The target is CheW, a bacterial chemotaxis protein that couples chemoreceptors to the kinase CheA. The site is a largely nonpolar surface made up of a proline-rich loop, neighbouring strands, a second loop and the C-terminal helix.

Target sequence: MTRDHHGYLLFTLQGRRFAVNLLQVAEVDEPPPTWPIPGAAPCYAGAMNFHDTIVAVMDLAAFLGLPSCHDLEKVIVAAPRIASLAFLVERVIRIAPPEQATLGEAPDEPCASALLHLPEGECVLLDVAAIAQRAAETINL

The starting design is a minibinder of 80 residues: SNVSYEVSKEKVKNEKGEEALYIRLKIKIDGKKFIVHIWYFKDKNGKKRFYNLNVAWPLIDPKDRKIISKVAKKVEKELQ

Backbone model:
């Protein structure tokens, strides 16, 4: 269970609002140059350096089966304890503090753990660990 | 443990035109299959660098991780 007081990182994919628990995030940055990963599934844009390591860079919308986004302005790096993985997203909106959010029933979306109710409306809460597990099933081809 | 592996190699360039040797390491441990992606290149100071990637590394059983690391180090040593 993640710590309750860290909040949620809000972002967009194809104009739709999504969130991840901030405890599952290591860094948010602009997308750096990547190397190809030959033979990897199409959702992988490549591999990028992250400090003294390398992580796979995933087009998150494509991975989730959503329409492609044209302007992927940010990369969200997963906490290393979860995966060597980073997600390309359109825009990062803000960090919502935990007191602003209540959890509702998860929608029928891949890797969704809840519907997050915020003052500005609802967004889909994704579980980074669920994304990592699903990614492990794909990349070990 | 019954361990075997296959290595394949190809040259790749990043988006800045920098070259690396990409190595796909396929490892089998007691019937379980793993893939390690390795990039070998010289950094801007001419130092030889290896980056190893398995996306789901934390999910792999620690005993298997030790074997995978050992195989990867062996392959890297053979390239130097």
């Amino acid at each position: 269970m993640t710590r309750d007081h860290h909040g949620y990182l809000l972002f967009t994919l194809q104009g739709r609002r999504f969130a991840v628990n901030l405890l599952q995030v290591a860094e948010v940055d602009e997308p750096p140059p990547t190397w190809p990963i030959p033979g990897a599934a199409p959702c992988y844009a490549g591999a990028m350096n992250f400090h003294d390591t390398i992580v796979a860079v995933m087009d998150l919308a494509a991975f989730l089966g959503l329409p492609s986004c044209h302007d992927l302005e940010k990369v969200i790096v997963a906490a290393p304890r979860i995966a060597s993985l980073a997600f390309l997203v359109e825009r990062v909106i803000r960090i919502a503090p935990p007191e602003q959010a209540t959890l509702g029933e998860a929608p029928d979306e891949p890797c969704a753990s809840a519907l997050l109710h915020l003052p500005e409306g609802e967004c889909v809460l994704l579980d980074v660990a669920a994304i990592a597990q699903r990614a492990a099933e794909t990349i070990n081809l | 443990s019954n361990v075997s592996y296959e290595v394949s190699k190809e040259k790749v360039k990043n988006e800045k035109g920098e070259e690396a040797l990409y190595i796909r390491l396929k490892i089998k441990i007691d019937g379980k299959k793993f893939i390690v992606h390795i990039w070998y290149f010289k950094d801007k100071n001419g130092k030889k660098r290896f980056y190893n990637l398995n996306v789901a590394w934390p999910l792999i059983d620690p005993k298997d991780r030790k074997i995978i690391s050992k195989v990867a180090k062996k392959v890297e040593k053979e390239l130097q």

On the target, the proline-rich loop runs from Pro33 to Ala40, the strands contribute Ala47, Asn49, Thr53 to Ala56 and Leu85, the second loop spans Pro80 to Ser84, and the helix presents residues from Ala132 to Asn140. The binder meets this surface with four strands and adjoining loops. All structures and binding effects here are computed, and none comes from experiment. Each candidate is made from, and compared with, the parent sequence, meaning the best design up to that point. Edits always refer to the binder.

With E15Y+Y51H, computed binding goes down. In a binder loop, Glu15 hydrogen-bonds to the backbone and side chain of target Thr34, whereas Tyr15 only rests against target Pro33. On strand 4, His51 forms a hydrogen bond to target Asn49 and stays on Ile54, but loses the tyrosine's contact with Thr53. Either edit could account for the decline.

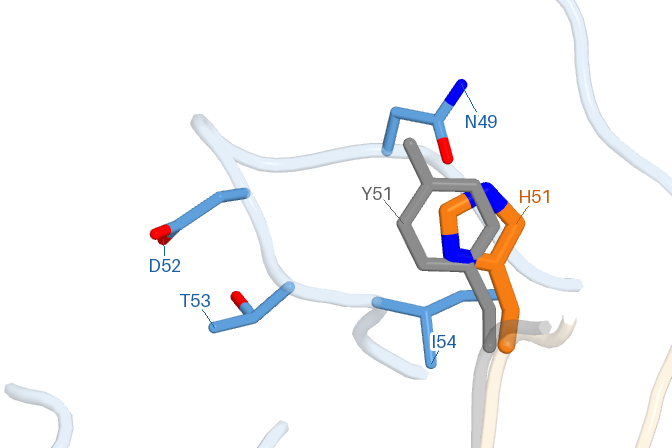
Y51H beside target Asn49, Asp52, Thr53 and Ile54, with the old side chain in gray, the new one in orange and target residues in blue. Only one of the repeated predictions is pictured each time, with dashes for its possible hydrogen bonds; the discussion ignores those that don't recur across predictions.

N54S leaves computed binding essentially unchanged. This loop asparagine only grazes target Ser84 and Asn140, and the serine grazes Ser84 alone, so there appears to be little to lose by shortening it.

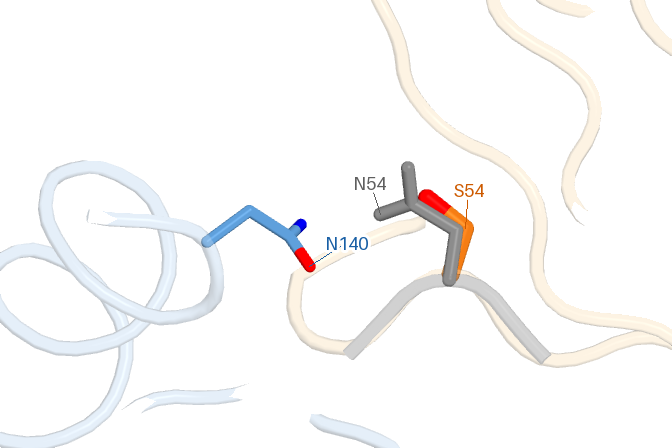
N54S near target Asn140.

The candidate A20F+L59Y is a far poorer predicted binder. Phe20 on strand 2 lies against target Trp35, as the alanine does. In a loop, Tyr59 retains the leucine's contact with target Gln133, adds Ala132 and hydrogen-bonds to the backbone of Ile82. However, binder Glu15 loses its contact with target Pro33 and its side-chain hydrogen bonds to Thr34. The added bulk may disturb how the binder sits, although neither ring can be singled out.

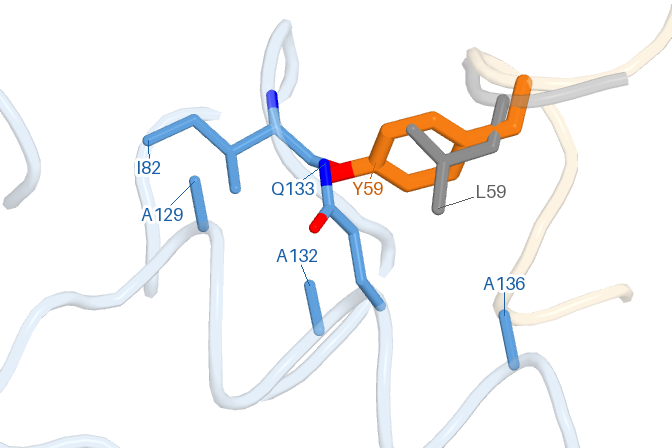
L59Y among target Ile82, Ala129, Ala132, Gln133 and Ala136.

K16E is predicted to bind about as tightly as the parent sequence. Lysine and glutamate both lean on target Pro33 from this loop position, suggesting that the contact is indifferent to charge.

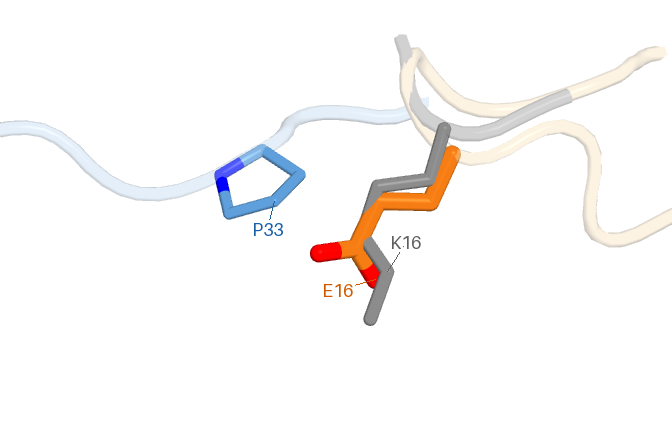
K16E next to target Pro33.

Y22R+R24L+R49N is predicted to bind more weakly. On strand 2, Arg22 keeps the tyrosine's packing against target Pro38 and takes over the hydrogen bond to its backbone from binder Arg24. Leu24 makes no lasting contact, nor does either residue at position 49 on strand 4. New contacts appear around target Pro33 and Trp35, but binder Trp39 loses its hydrogen bond to the backbone of target Pro36, and binder Tyr51 leaves target Asn49. This mixed exchange points to no single cause.

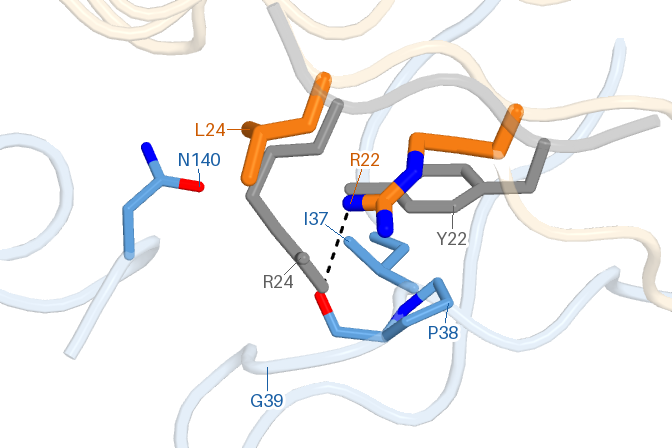
Y22R+R24L with target Ile37, Pro38, Gly39 and Asn140.

For E15I+K16P, computed binding goes down. Ile15 touches target Thr34 and Trp35 but makes none of the glutamate's hydrogen bonds, and Pro16 gives up target Pro33. Binder Val12, Ala20 and Trp39 also lose interactions with target Trp35 or Pro36. A branched residue followed by proline restricts the backbone, which may reshape this loop and displace its neighbours.

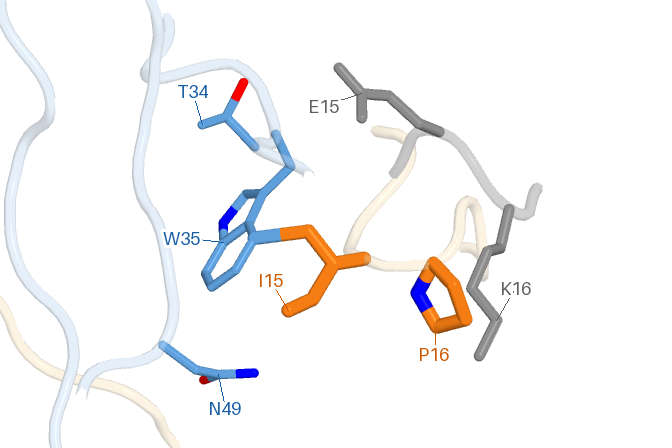
E15I+K16P with target Thr34, Trp35 and Asn49, the old binder superimposed on the new pose.

A20K+I35V+V55I gives a poorer predicted binder. Lys20 still meets target Trp35. In its loop, Ile55 keeps the backbone hydrogen bond to target Ser84 and the contact with Leu85, while trading Ile139 for Tyr44 and Ala56. On strand 3, the shorter Val35 no longer reaches target Asn140 or Leu141, and elsewhere binder Tyr51 loses target Asn49. A charge beside a nonpolar patch and the lost packing are both plausible costs.

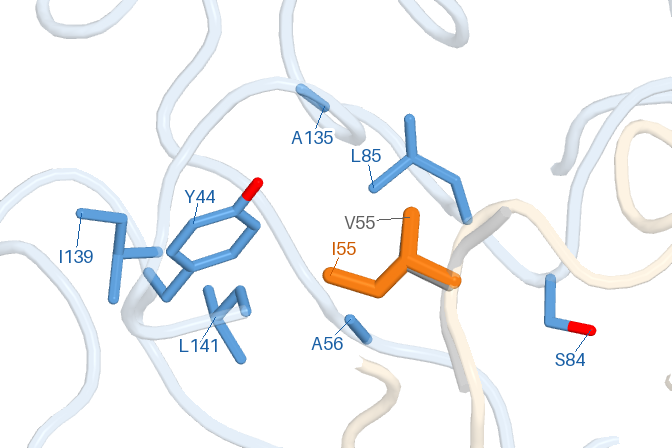
V55I amid target Tyr44, Ala56, Ser84, Leu85, Ala135, Ile139 and Leu141.

The candidate carrying E10D+N14T is predicted to bind more weakly. Both edits lie on strand 1. Aspartate, a methylene shorter than glutamate, only brushes target Pro38, while Thr14 adds target Pro33 and Thr34 to the asparagine's contact with Trp35. Binder Glu15 loses target Pro33 and binder Pro58 loses target Ala83. With gains elsewhere, including a salt bridge from binder Arg49 to target Asp52, the contacts do not clearly explain the result.

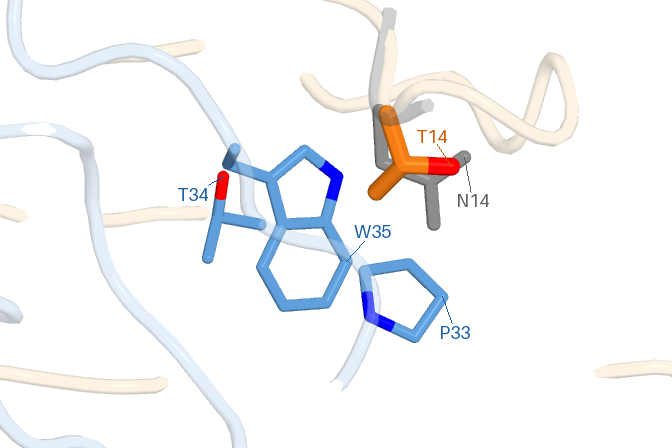
N14T alongside target Pro33, Thr34 and Trp35.

With Y22V+I35T+H37W, computed binding goes up, and this candidate becomes the parent sequence. On strand 3, His37 contacts only target Ile37; the larger Trp37 also covers target Ala40 and hydrogen-bonds to the backbone of Pro38. Val22 stays on target Pro38, while Thr35 largely withdraws from the target's C-terminal end. Binder Val12 and Asn14 gain contacts along the proline-rich loop, as Arg24 and Trp39 lose their hydrogen bonds to it and Glu15 leaves target Pro33. An indole, offering both nonpolar surface and a hydrogen-bond donor, plausibly suits this loop, but its contribution is not separated from the other edits.

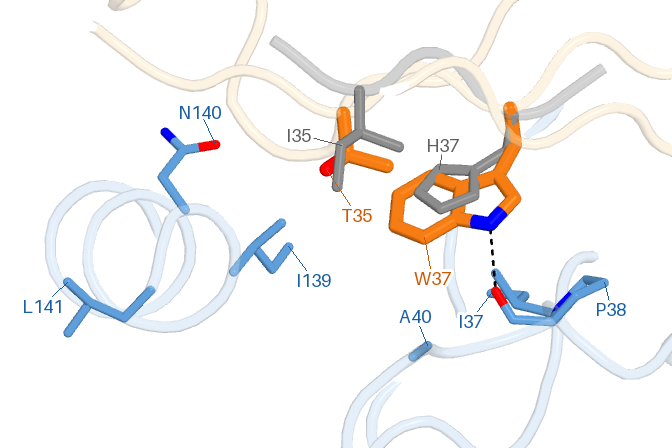
H37W+I35T with target Ile37, Pro38, Ala40, Ile139, Asn140 and Leu141.

W39F+Y51F is a better predicted binder, and both edits are carried forward. Phe39 on strand 3 keeps the tryptophan's contacts with target Trp35, Ala47 and Ile54, though not Ile37. Phe51 lies over target Asp52, Thr53 and Ile54 just as the tyrosine does, and binder Val55 loses target Ile139. No added contact explains the gain. Neither replaced ring hydrogen-bonds to the target in the parent sequence, so removing their polar groups may make burial around target Ile54 less costly.

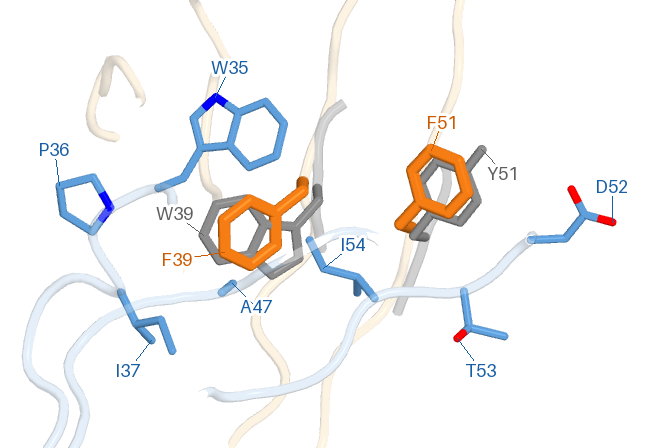
W39F+Y51F with target Trp35, Pro36, Ile37, Ala47, Asp52, Thr53 and Ile54.

Computed binding holds steady with E18W+F51L, which is not adopted. Residue 18 on strand 2 hydrogen-bonds to target Trp35 through its backbone, which either side chain allows. Leu51 covers the same target residues as phenylalanine, suggesting that an aliphatic group can serve here. A salt bridge from binder Arg49 to target Asp52 and contact between binder Val55 and target Ile139 bring no net benefit.

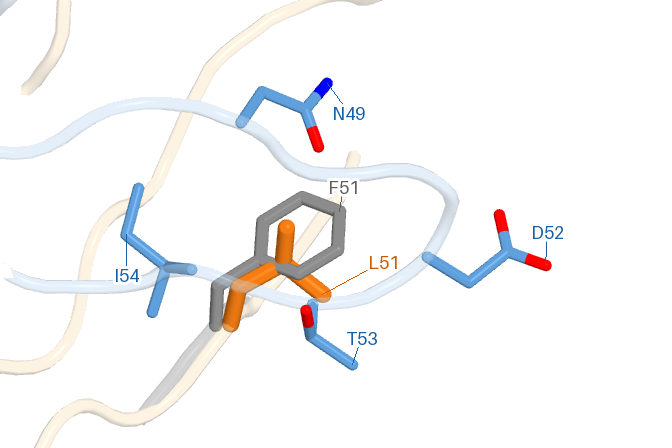
F51L beside target Asn49, Asp52, Thr53 and Ile54.

V55I alone is neither a better nor a poorer predicted binder. Isoleucine preserves the backbone hydrogen bond to target Ser84 and the packing against Tyr44 and Leu85, and reaches target Ala56 and Ile139 as well. Binder Arg24 loses target Gly39. This tolerance hints that the earlier decline with A20K+I35V+V55I arises from the other edits, although the parent sequence differs.

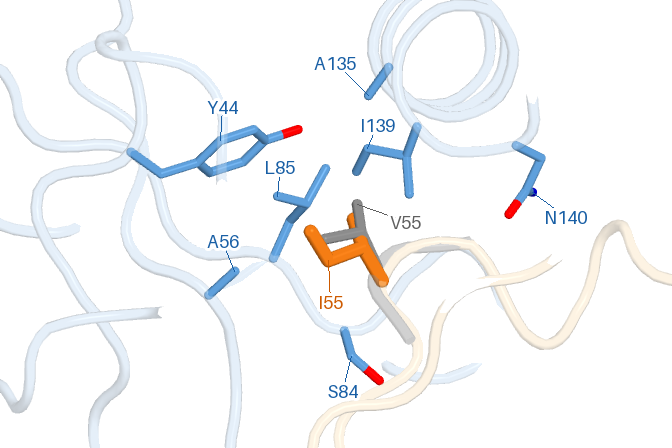
V55I amid target Tyr44, Ala56, Ser84, Leu85, Ala135, Ile139 and Asn140.

E15S makes no appreciable difference to computed binding. Serine gives up the glutamate's hydrogen bonds to target Thr34 and merely skims Pro33 and Thr34, while binder Val55 regains target Ile139. Those bonds seem dispensable here, perhaps because water replaces them, which cautions against blaming earlier declines on their loss alone.

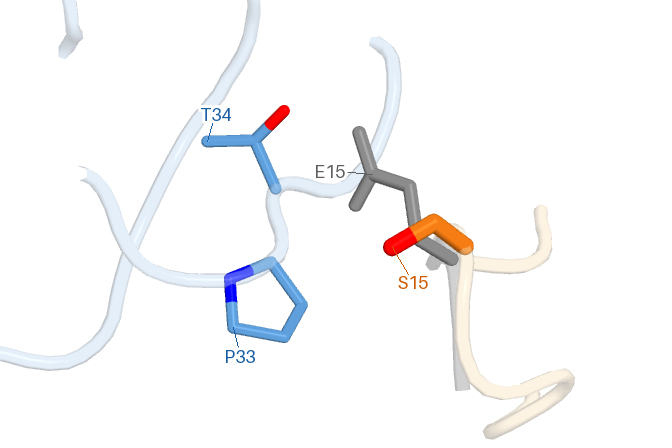
E15S near target Pro33 and Thr34.

R24T+F39V+V55H is predicted to bind much more weakly. Thr24 loses the arginine's contact with target Gly39, and Val39 retains target Ile54 but falls short of Trp35 and Ala47. His55 keeps the backbone bond to target Ser84, hydrogen-bonds to Tyr44 and touches more of the surrounding surface, including Ala135 and Ile139. A gap left by the missing phenyl ring and a polar imidazole in mostly nonpolar surroundings could each contribute.

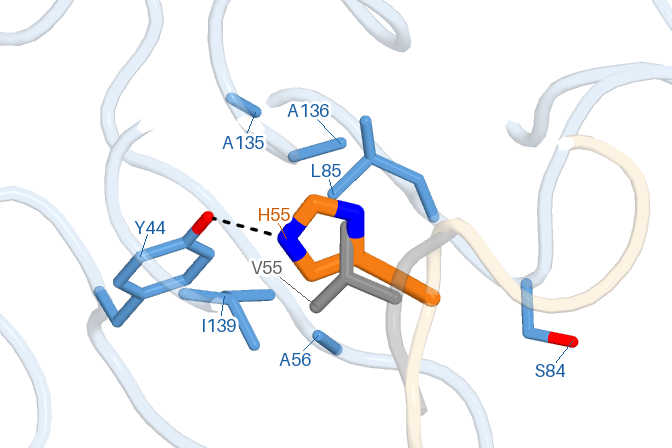
V55H among target Tyr44, Ala56, Ser84, Leu85, Ala135, Ala136 and Ile139.

With F39P+L53F+L59F, computed binding goes down sharply. In the parent sequence, Phe39 and Leu53 both meet target Ile54, and Leu59 rests on target Ala132 and Gln133. The candidate cannot be placed reliably on the target, so its contacts are unknown. Proline lacks the backbone NH used in strand pairing and may distort strand 3, while the new rings may add crowding.

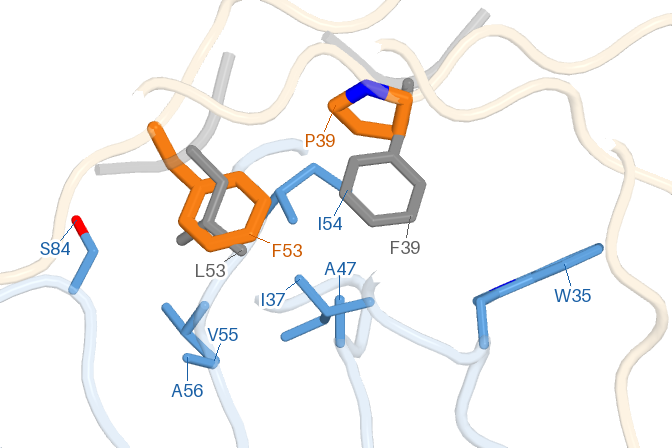
L53F+F39P with target Trp35, Ile37, Ala47, Ile54, Val55, Ala56 and Ser84.

By itself, L53F yields a poorer predicted binder. From strand 4, leucine contacts target Ile37, Ile54, Val55 and Ala56; phenylalanine keeps these and adds Ser84. Binder Arg49 and Val55 gain contacts, but Leu59 loses target Ala132. The rigid ring probably fits this central position less well despite touching more. The milder decline suggests that F39P, L59F or both add to the loss in the preceding candidate.

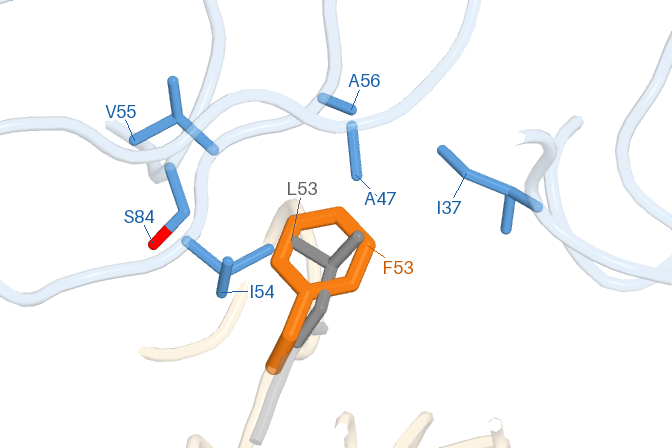
L53F against target Ile37, Ala47, Ile54, Val55, Ala56 and Ser84.

T35E is predicted to bind much as the parent sequence does, and threonine stays. The longer glutamate turns a glancing contact with target Asn140 into a hydrogen bond, whose value may be offset by the cost of drawing a carboxylate out of water.

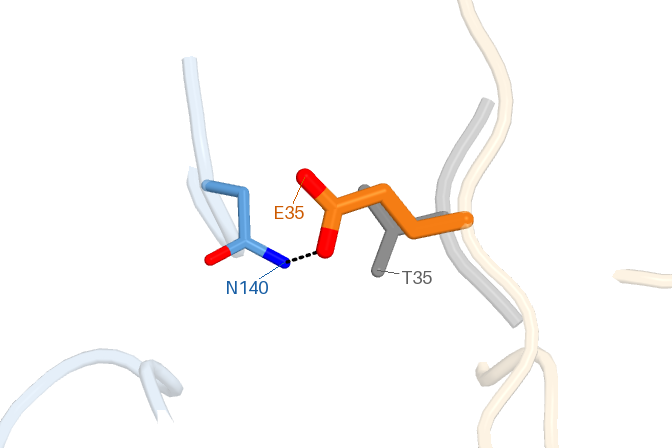
T35E next to target Asn140.

F41K is predicted to bind more tightly and joins the parent sequence. On strand 3, phenylalanine scarcely reaches target Asn49. Lysine hydrogen-bonds to that residue and lies against target Trp35, and binder Val55 recovers target Ile139. A flexible hydrocarbon chain ending in an amine appears well matched to a spot where an aromatic ring adjoins a polar amide.

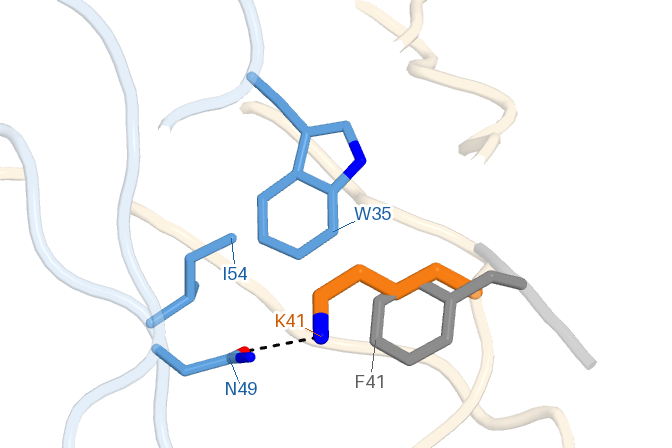
F41K with target Trp35, Asn49 and Ile54.

E10D+F39L+R49P is a much poorer predicted binder. Asp10 still contacts target Pro38, while Leu39 keeps target Trp35 and Ile54 but loses Ala47. Binder Lys41 loses its hydrogen bond to target Asn49, and binder Arg24 leaves target Gly39. Pro49, like the arginine, has no persistent contact, yet it could disrupt strand 4. That effect cannot be separated from those of the other edits.

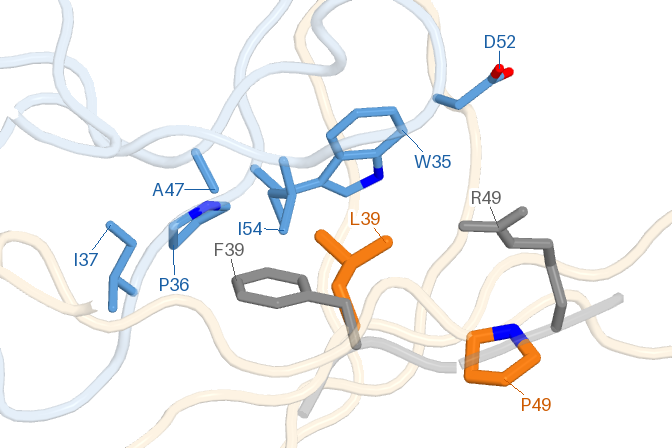
F39L+R49P with target Trp35, Pro36, Ile37, Ala47, Asp52 and Ile54.

The best design overall carries Y22V+I35T+H37W+W39F+F41K+Y51F. It is predicted to bind far more tightly than the starting design, and its interface is modelled with confidence.

Final sequence: SNVSYEVSKEKVKNEKGEEALVIRLKIKIDGKKFTVWIFYKKDKNGKKRFFNLNVAWPLIDPKDRKIISKVAKKVEKELQ

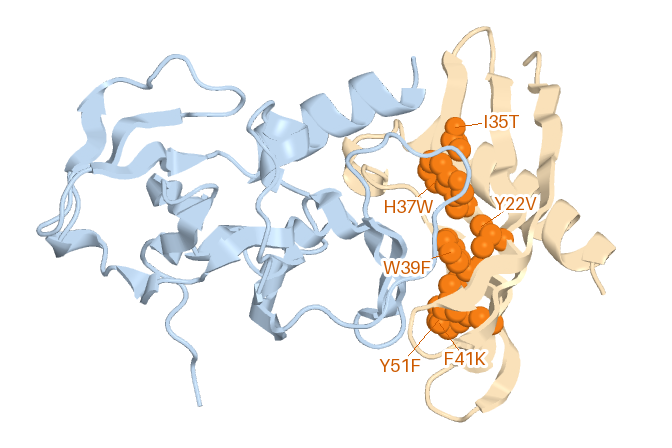
The whole final complex, with the target in pale blue, the binder in pale orange and side chains that differ from the start as orange spheres.

Against CheW, the predictions favor a closely fitted nonpolar sheet face with a few well-placed hydrogen-bond donors. Tryptophan at binder position 37, introduced together with smaller residues at 22 and 35, covers target Ile37, Ala40 and Ile139 and bonds to the backbone of Pro38. Phenylalanine at 39, leucine at 53 and a nonpolar residue at 51, either phenylalanine or apparently leucine, surround target Ile54. Valine or isoleucine at 55 sits against target Leu85 while pairing its backbone with Ser84, and binder Pro58 and Leu59 extend the interface over the second loop and the helix. Lysine at 41, linking target Trp35 and Asn49, provides the one predicted gain traced to a single edit.

Binder positions 15, 16, 35 and 54 accept the polar replacements tried singly, with little predicted effect. The predictions disfavor phenylalanine at 53. On the less direct evidence of combined edits, they also disfavor losing the aromatic ring at 39, larger residues at 20, histidine at 55, aromatic residues at 59, and proline in the strands or at 16. Extra contacts alone do not reliably raise computed binding, which seems to depend more on matching each side chain's size and polarity to its patch of the target.